Target, killer suppression protein HigA from Alphaproteobacteria: MELSFANAAIEKLCSNEREMKRRYGNDGARKLKTRLSELDAADRVGDLAAGNPHQLTGDLAGQYSLRLNGGNRLILAPVPPVPRAEDGSIAWAMVEHVMIMEIGDYHD

Starting binder, a nanobody (VHH): QVQLQESGGGLVQPGGSLRLSCAASGSIFSIAMMGWYRQAPGKQREPVAISFSNGATWYAEPVKGRFTISRDNAQNKVYLQMNSLKPEDTAVYYCWLLGGRTGRESWGQGTQVTVSS

Backbone model:
Amino acid sequence: MELSFANAAIEKLCSNEREMKRRYGNDGARKLKTRLSELDAADRVGDLAAGNPHQLTGDLAGQYSLRLNGGNRLILAPVPPVPRAEDGSIAWAMVEHVMIMEIGDYHD
Amino acid sequence: QVQLQESGGGLVQPGGSLRLSCAASGSIFSIAMMGWYRQAPGKQREPVAISFSNGATWYAEPVKGRFTISRDNAQNKVYLQMNSLKPEDTAVYYCWLLGGRTGRESWGQGTQVTVSS
Repeated sequence: MELSFANAAIEKLCSNEREMKRRYGNDGARKLKTRLSELDAADRVGDLAAGNPHQLTGDLAGQYSLRLNGGNRLILAPVPPVPRAEDGSIAWAMVEHVMIMEIGDYHD
Repeated sequence: QVQLQESGGGLVQPGGSLRLSCAASGSIFSIAMMGWYRQAPGKQREPVAISFSNGATWYAEPVKGRFTISRDNAQNKVYLQMNSLKPEDTAVYYCWLLGGRTGRESWGQGTQVTVSS
């Protein structure tokens, strides 16, 4: 699917293996590369399987999570066109373009 | 439930500028996305500009470089600065947000923008 990046720092991190290793170690860099490859290969979010893909709730409603190493997560937001269910919620399974909002340890 | 109120629409000549404002009120928690859609006569409602909670922005191709979205998270407001307006920008502009506990979208009533010589 199409990927966008929230800022230049995230884009650099996602395109630079040395930067990934510096931030997350060898294991974390491998996991991040794998998640990015899975995102790139999938047609839509509904096709994702690895990393416990799920929509976030509460204060993070409207965003989506993929697991990395340890407590680290890849946080996504939908980029237009945003498919919607009849109740006005995001039809995440049909989302074809995501923005990588954050990469890090999110507890809440 | 969230209520959205737009303001700042009007009639302007080609090349002119307008600034739209939108205030969100009601039961507001974290807002992941706020922004603007527009609907021209006989066309489908389309996204124009979106502000994400982390400060990132998205613009539709026809408005890139001419429109600027900004967001005041403390007051739950979003603004659209529209410069170099063209007749093709004539539409009803709707404030939109996605957020709260359920991640549901909310729409304003719309404000008319007319670009005409």

The site combines strand residues of HigA, notably A77, P78, M99 and M101, with its loops at G58–Q63 and V79–I90. At the start, the binder's CDR2 covers the two methionines, its P47, I50 and W58 gather around HigA P80, and its CDR3 reaches HigA R84 and I90. Below, target residues are marked as HigA's or the target's, and all others belong to the binder.

All structures and effects come from a model that predicts the complex and rates its interface, not from measurement. Each round mutates the template, meaning the best design so far.

## Round 1: A32→T

A32 in CDR1 only grazes HigA A61 and Q63. Threonine makes no appreciable difference in silico, and the template stays. T32 gains a hydrogen bond to the backbone of HigA A61, which may do no more than repay the cost of taking a hydroxyl out of water.

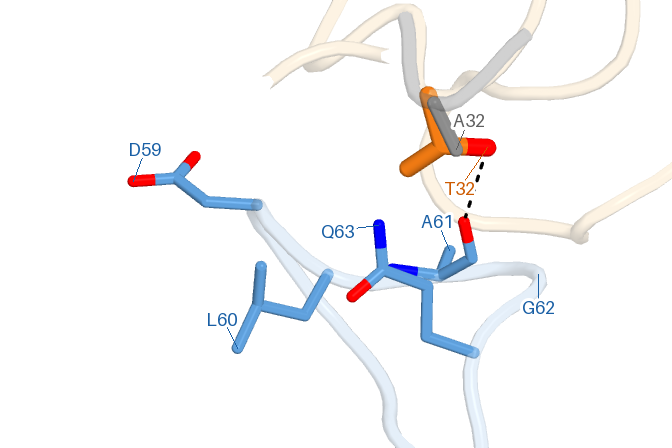
A32→T beside HigA D59–Q63, with the old side chain in gray, the new one in orange and target residues in blue. The close-ups each come from a single predicted structure, whose polar contacts are dashed; the text follows the consensus of the predictions, so the two can differ.

## Round 2: A56→V

A56 in CDR2 rests against HigA A6 and M99. The valine variant is a poorer predicted binder and is dropped. It cannot be placed reliably on the target, so its contacts are unknown, but a branched side chain may be too wide here.

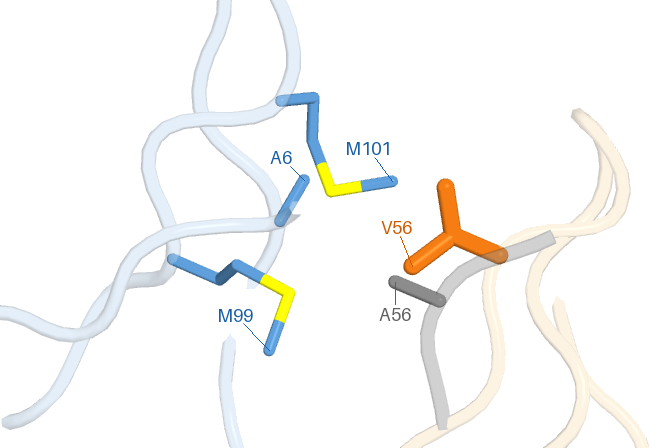
A56→V with HigA A6, M99 and M101.

## Round 3: G103→V

G103 in CDR3 has only marginal contact with HigA A61, G62 and S89. Valine outperforms it in silico and enters the template. V103 lies against HigA A61, G62 and I90, and its backbone hydrogen-bonds to HigA R84. Filling the space between the two target loops with a nonpolar group probably outweighs the contacts lost by S30 (with HigA D59) and W58 (with HigA P80).

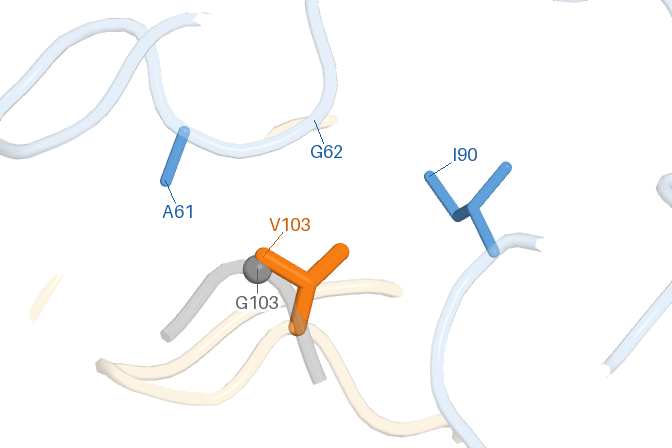
G103→V among HigA A61, G62 and I90.

## Round 4: A56→F

A56, which in this template touches HigA A6, is exchanged for an aromatic residue. The predicted effect is strongly negative, and alanine remains. No dependable binding geometry emerges. The larger penalty than for valine suggests that room is limited.

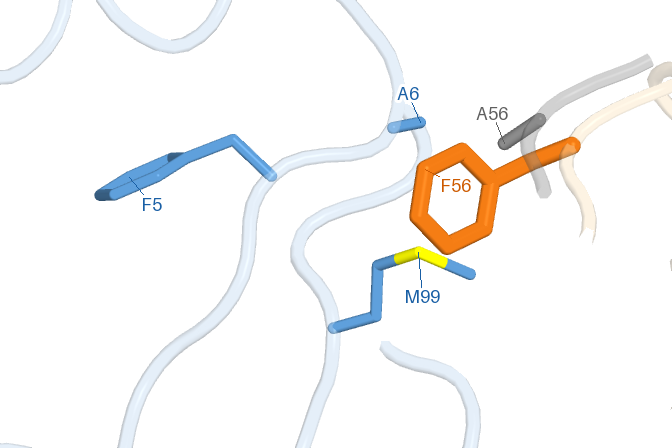
A56→F near HigA F5, A6 and M99.

## Round 5: F52→Y

F52 in CDR2 covers HigA A77, M99 and M101. Tyrosine is favored by the calculation and is carried forward. Its ring keeps those contacts, a hydrogen bond forms to the backbone of HigA P78, and W58 regains HigA P80. The likely advantage is a hydroxyl that finds a partner while the ring stays on its hydrophobic patch.

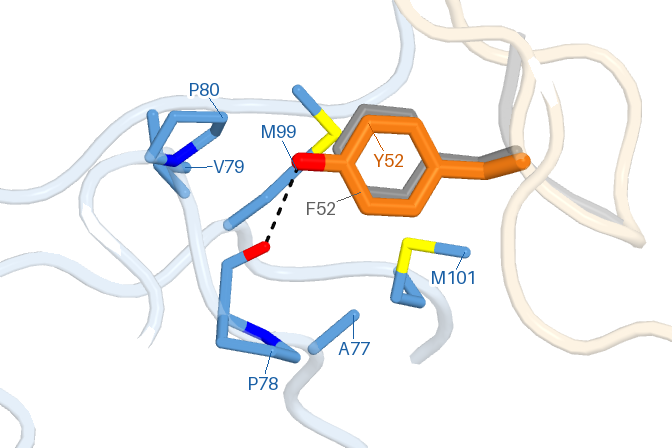
F52→Y against HigA A77–P80, M99 and M101.

## Round 6: A56→L/W58→F

In CDR2, A56 meets HigA A6, and W58 leans on HigA V79 and P80. The double mutant underperforms badly in silico and is discarded. The model cannot settle on a complex. Crowding at 56 would fit the earlier rounds, although the part played by F58 cannot be separated out.

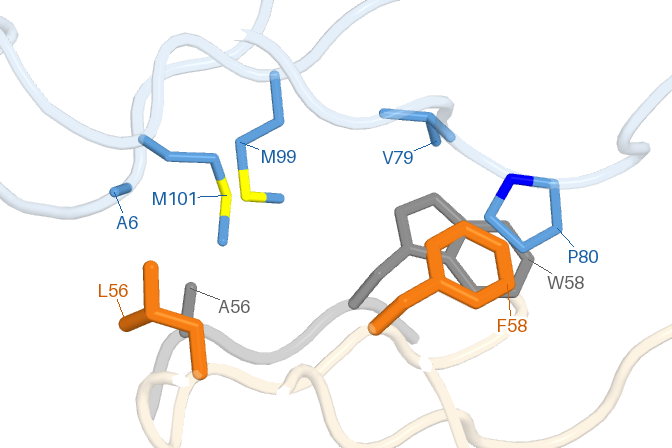
A56→L/W58→F with HigA A6, V79, P80, M99 and M101.

## Round 7: Y52→M

Y52 spans HigA A77, M99 and M101 and hydrogen-bonds to the target's P78 backbone. Methionine is computed to be highly unfavorable, so tyrosine stays. M52 still reaches both target methionines, and W58 picks up HigA M99, but the hydrogen bond and the contact with HigA A77 disappear. A flexible hydrophobic chain apparently cannot stand in for the ring and its hydroxyl.

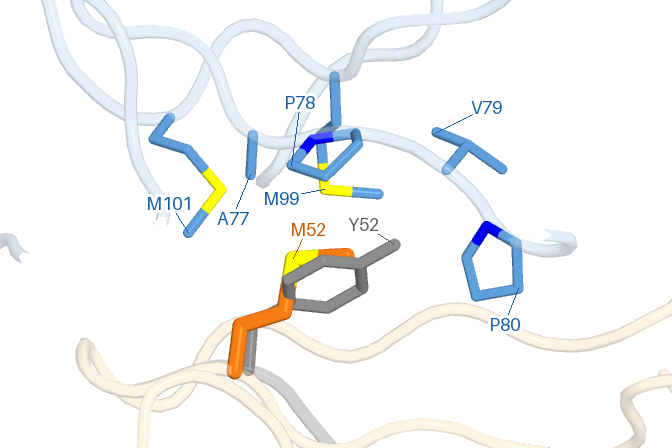
Y52→M beside HigA A77–P80, M99 and M101.

## Round 8: N54→D/V103→G

N54 in CDR2 touches HigA M101 and hydrogen-bonds to its backbone, while V103 contacts HigA A61, G62 and I90. The calculation disfavors the pair, leaving the template unchanged. D54 keeps the contact without the bond, and G103 gives up the valine's packing. S53 also loses a hydrogen bond to HigA Q63, though S30 and A32 gain contact with HigA D59 and G62, respectively. Round 3 suggests that the glycine is costly, and the aspartate's share is unknown.

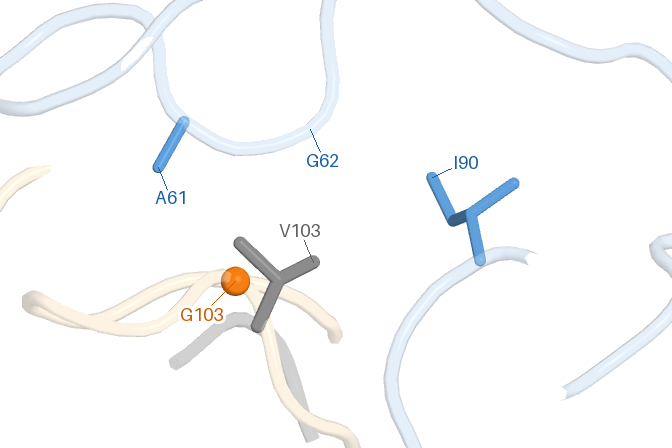
The V103→G mutation with HigA A61, G62 and I90.

## Round 9: I50→T

I50 in CDR2 sits against HigA P80. The threonine variant is a better predicted binder and becomes the template. T50 keeps that contact, while M33 gains HigA V82, P47 gains HigA P81 and W96 gains HigA P80. The S53 bond to HigA Q63 is lost. A smaller side chain may let the proline-rich target loop settle closer to the binder.

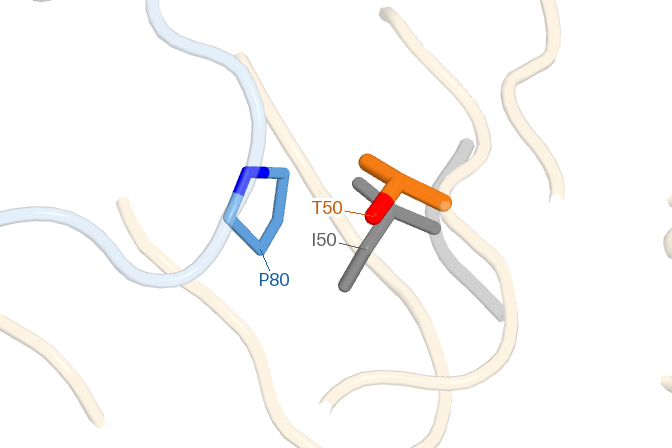
I50→T next to HigA P80.

## Round 10: E105→D

E105 in CDR3 now only brushes HigA R84. Shortening it is computed to be neutral, and glutamate is retained. D105 forms a salt bridge with that arginine, but M33 loses HigA V82 and L98 loses HigA V82 and I90. The ionic gain and nonpolar losses plausibly cancel.

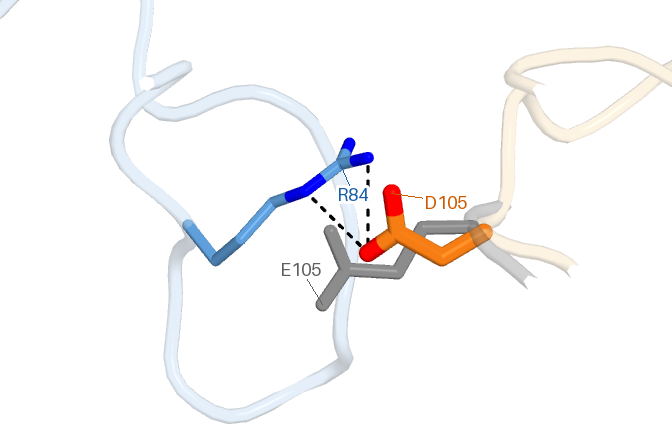
E105→D next to HigA R84.

## Round 11: L98→Q

L98 in CDR3 makes hydrophobic contact with HigA V82 and I90. The calculation puts glutamine about level with it, and the template holds. Q98 hydrogen-bonds to HigA R84 instead, E105 forms a salt bridge to the same arginine, and M33 loses HigA V82. This looks like another even trade of packing for polar contacts.

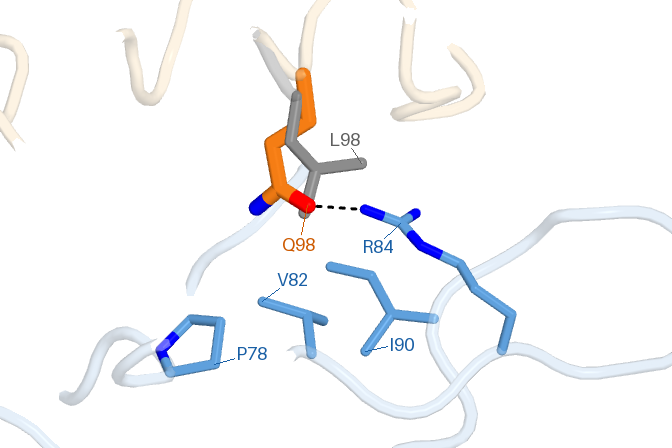
L98→Q among HigA P78, V82, R84 and I90.

## Round 12: Y52→R

Y52 lies across HigA A77, M99 and M101, bonded to the backbone of HigA P78. Arginine gives a far poorer predicted binder and is rejected. No trustworthy placement is found, perhaps because the mutation removes the ring and brings a charge to a nonpolar patch.

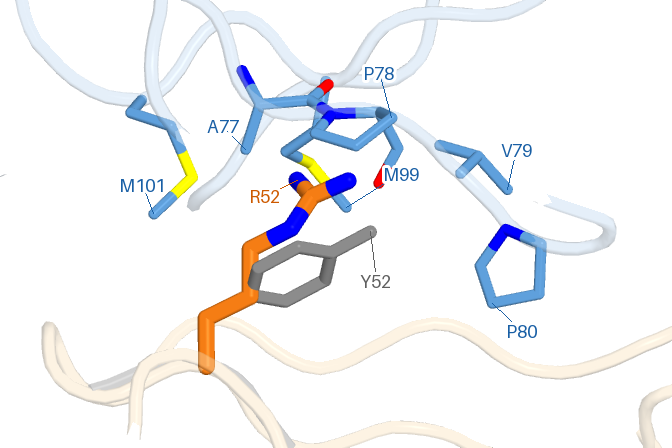
Y52→R, laid onto the template's pose, with HigA A77–P80, M99 and M101.

## Round 13: L98→Q/E105→D

This round combines the mutations of rounds 10 and 11, replacing L98, which contacts HigA V82 and I90, and E105, which skims HigA R84. The predicted effect is large and negative, and neither is adopted. D105 makes its salt bridge, but Q98 has only faint contacts and no bond to HigA R84. M33 loses HigA P80, and V103 loses HigA A61 and G62. The new residues may compete for the arginine and shift CDR3, so mutations tolerated singly need not be tolerated together.

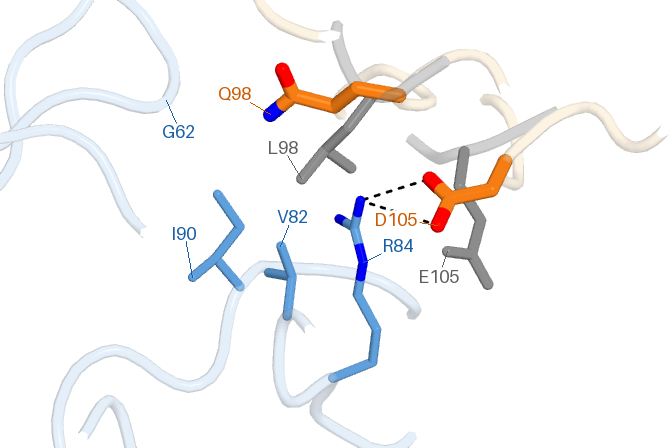
L98→Q/E105→D with HigA G62, V82, R84 and I90.

## Round 14: L98→I/G100→A

Within CDR3, L98 meets HigA V82 and I90, and G100 lightly touches HigA A61. The variant roughly matches the template in silico and does not replace it. I98 keeps only HigA V82, A100 makes glancing contacts, and R101 gains a salt bridge with HigA D59. Losses at W58, V103 and R104 may offset that gain.

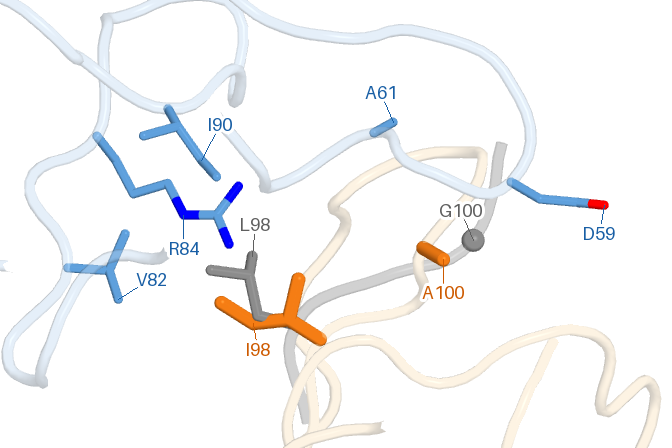
L98→I/G100→A with HigA D59, A61, V82, R84 and I90.

## Round 15: S53→D

S53 in CDR2 is just within reach of HigA Q63. The calculation is indifferent to aspartate, so serine stays. D53 only brushes HigA Q63 and M101, and W58 loses HigA P80. The position seems too peripheral for the added charge to matter.

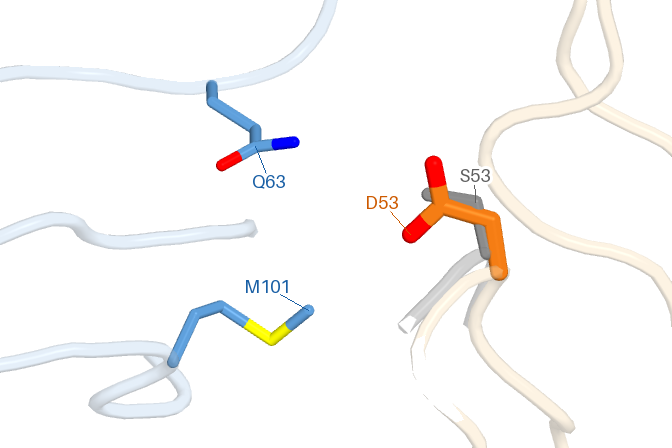
S53→D near HigA Q63 and M101.

## Round 16: T57→I

T57 in CDR2 has minimal contact with HigA M99. The predicted effect is negligible, and the template is kept. I57 is no more engaged than threonine, so its added hydrophobic surface probably goes unused.

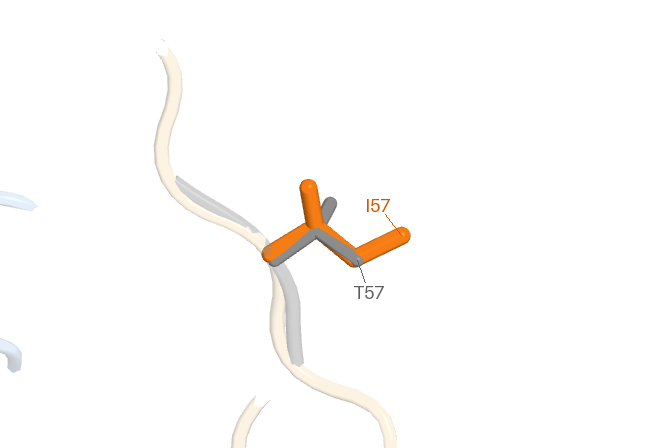
T57→I, with no target residue close enough to be drawn.

## Round 17: A32→F/G99→D

A32 in CDR1 grazes HigA A61, and G99 in CDR3 has no consistent target contact. The double mutant outperforms the template in silico and takes its place. F32 reaches HigA G62, Q63, A77 and M101, while D99 still has no steady partner. G100 gains a backbone-to-backbone hydrogen bond with HigA A61, and A56 regains HigA M99, although M33, W58 and L98 each lose some packing. The ring plausibly fills a gap between target loop and strands, but D99 could also help by reshaping CDR3, and neither is tested alone.

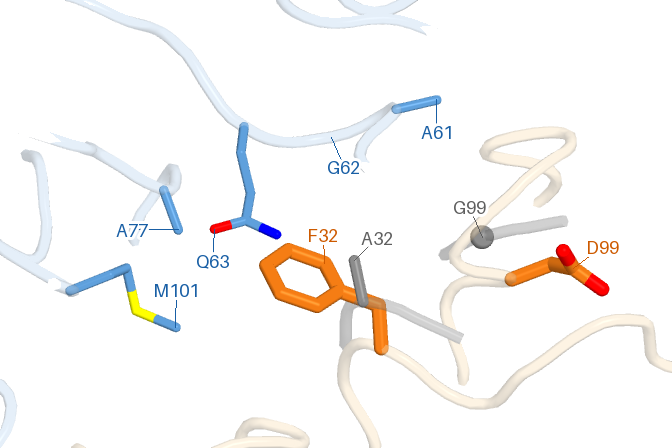
A32→F/G99→D with HigA A61–Q63, A77 and M101.

## Round 18: W58→H

W58 now lies along HigA V79 and H97. Histidine gives a comparable predicted binder, and tryptophan is retained. H58 touches the same residues, suggesting that a smaller ring suffices.

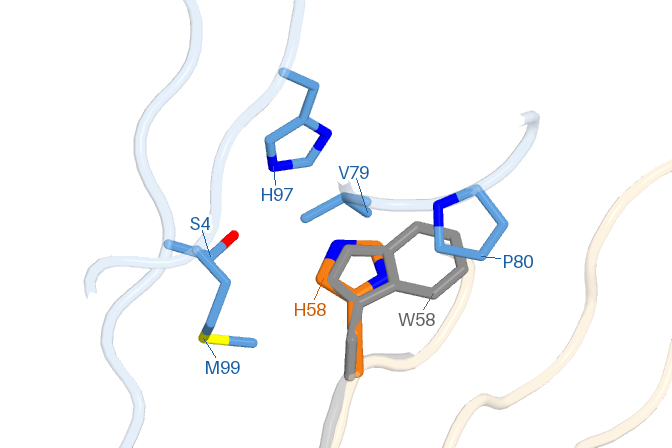
W58→H near HigA S4, V79, P80, H97 and M99.

## Round 19: F32→L

F32 contacts HigA G62, Q63, A77 and M101. Leucine is computed to be about equivalent, and the template is unchanged. L32 keeps HigA G62 and Q63 alone, so the ring's reach to the strands appears dispensable.

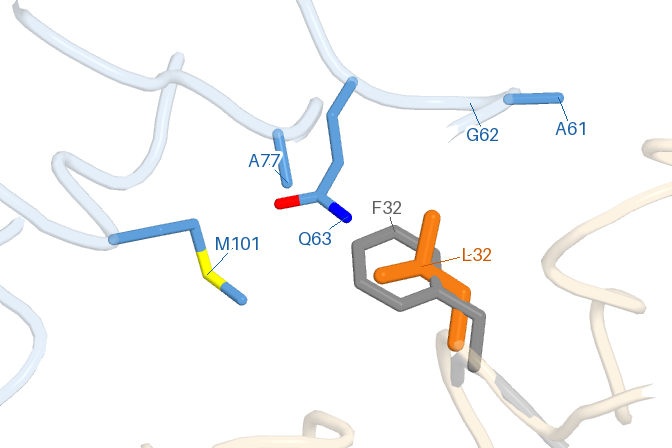
F32→L beside HigA A61–Q63, A77 and M101.

## The resulting design

The best design is the template from round 17, carrying A32→F/I50→T/F52→Y/G99→D/G103→V. It is a far better predicted binder than the starting nanobody, and its interface is modelled with confidence.

Final sequence: QVQLQESGGGLVQPGGSLRLSCAASGSIFSIFMMGWYRQAPGKQREPVATSYSNGATWYAEPVKGRFTISRDNAQNKVYLQMNSLKPEDTAVYYCWLLDGRTVRESWGQGTQVTVSS

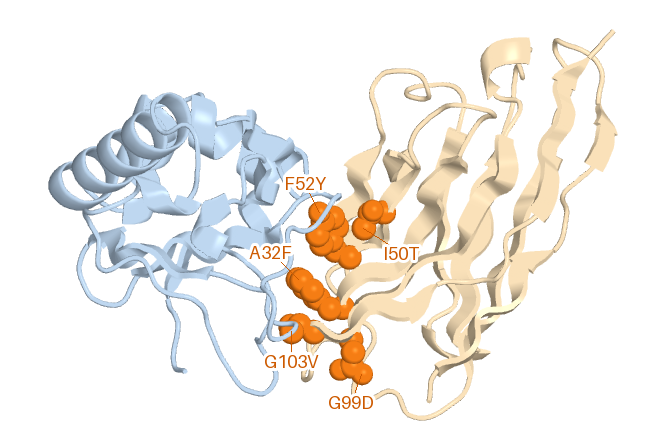
The whole final complex, with HigA in pale blue, the binder in pale orange and side chains that differ from the start as orange spheres.

## What HigA wants from a binder

The predictions favor a largely nonpolar interface supported by hydrogen bonds to the target's backbone. Position 52 is central: tyrosine covers HigA A77, M99 and M101 and bonds to HigA P78. Nearby, N54 bonds to HigA M101, and alanine is preferred at 56 over every larger residue tried. Threonine is favored over isoleucine at 50, where it joins M33, Y37, P47 and W96 around HigA P80.

At 103, the calculations prefer valine to glycine, bridging HigA A61 and I90. They also favor a large hydrophobic residue at 32, phenylalanine or leucine, though this is seen only alongside D99. Position 58 accepts tryptophan or histidine, and 53 and 57 tolerate the mutations tried.

The predictions argue against bulk at 56, methionine or arginine at 52, and Q98 combined with D105. Extra side-chain bonds to HigA R84 or D59 bring no computed gain in these variants, where they come with lost packing.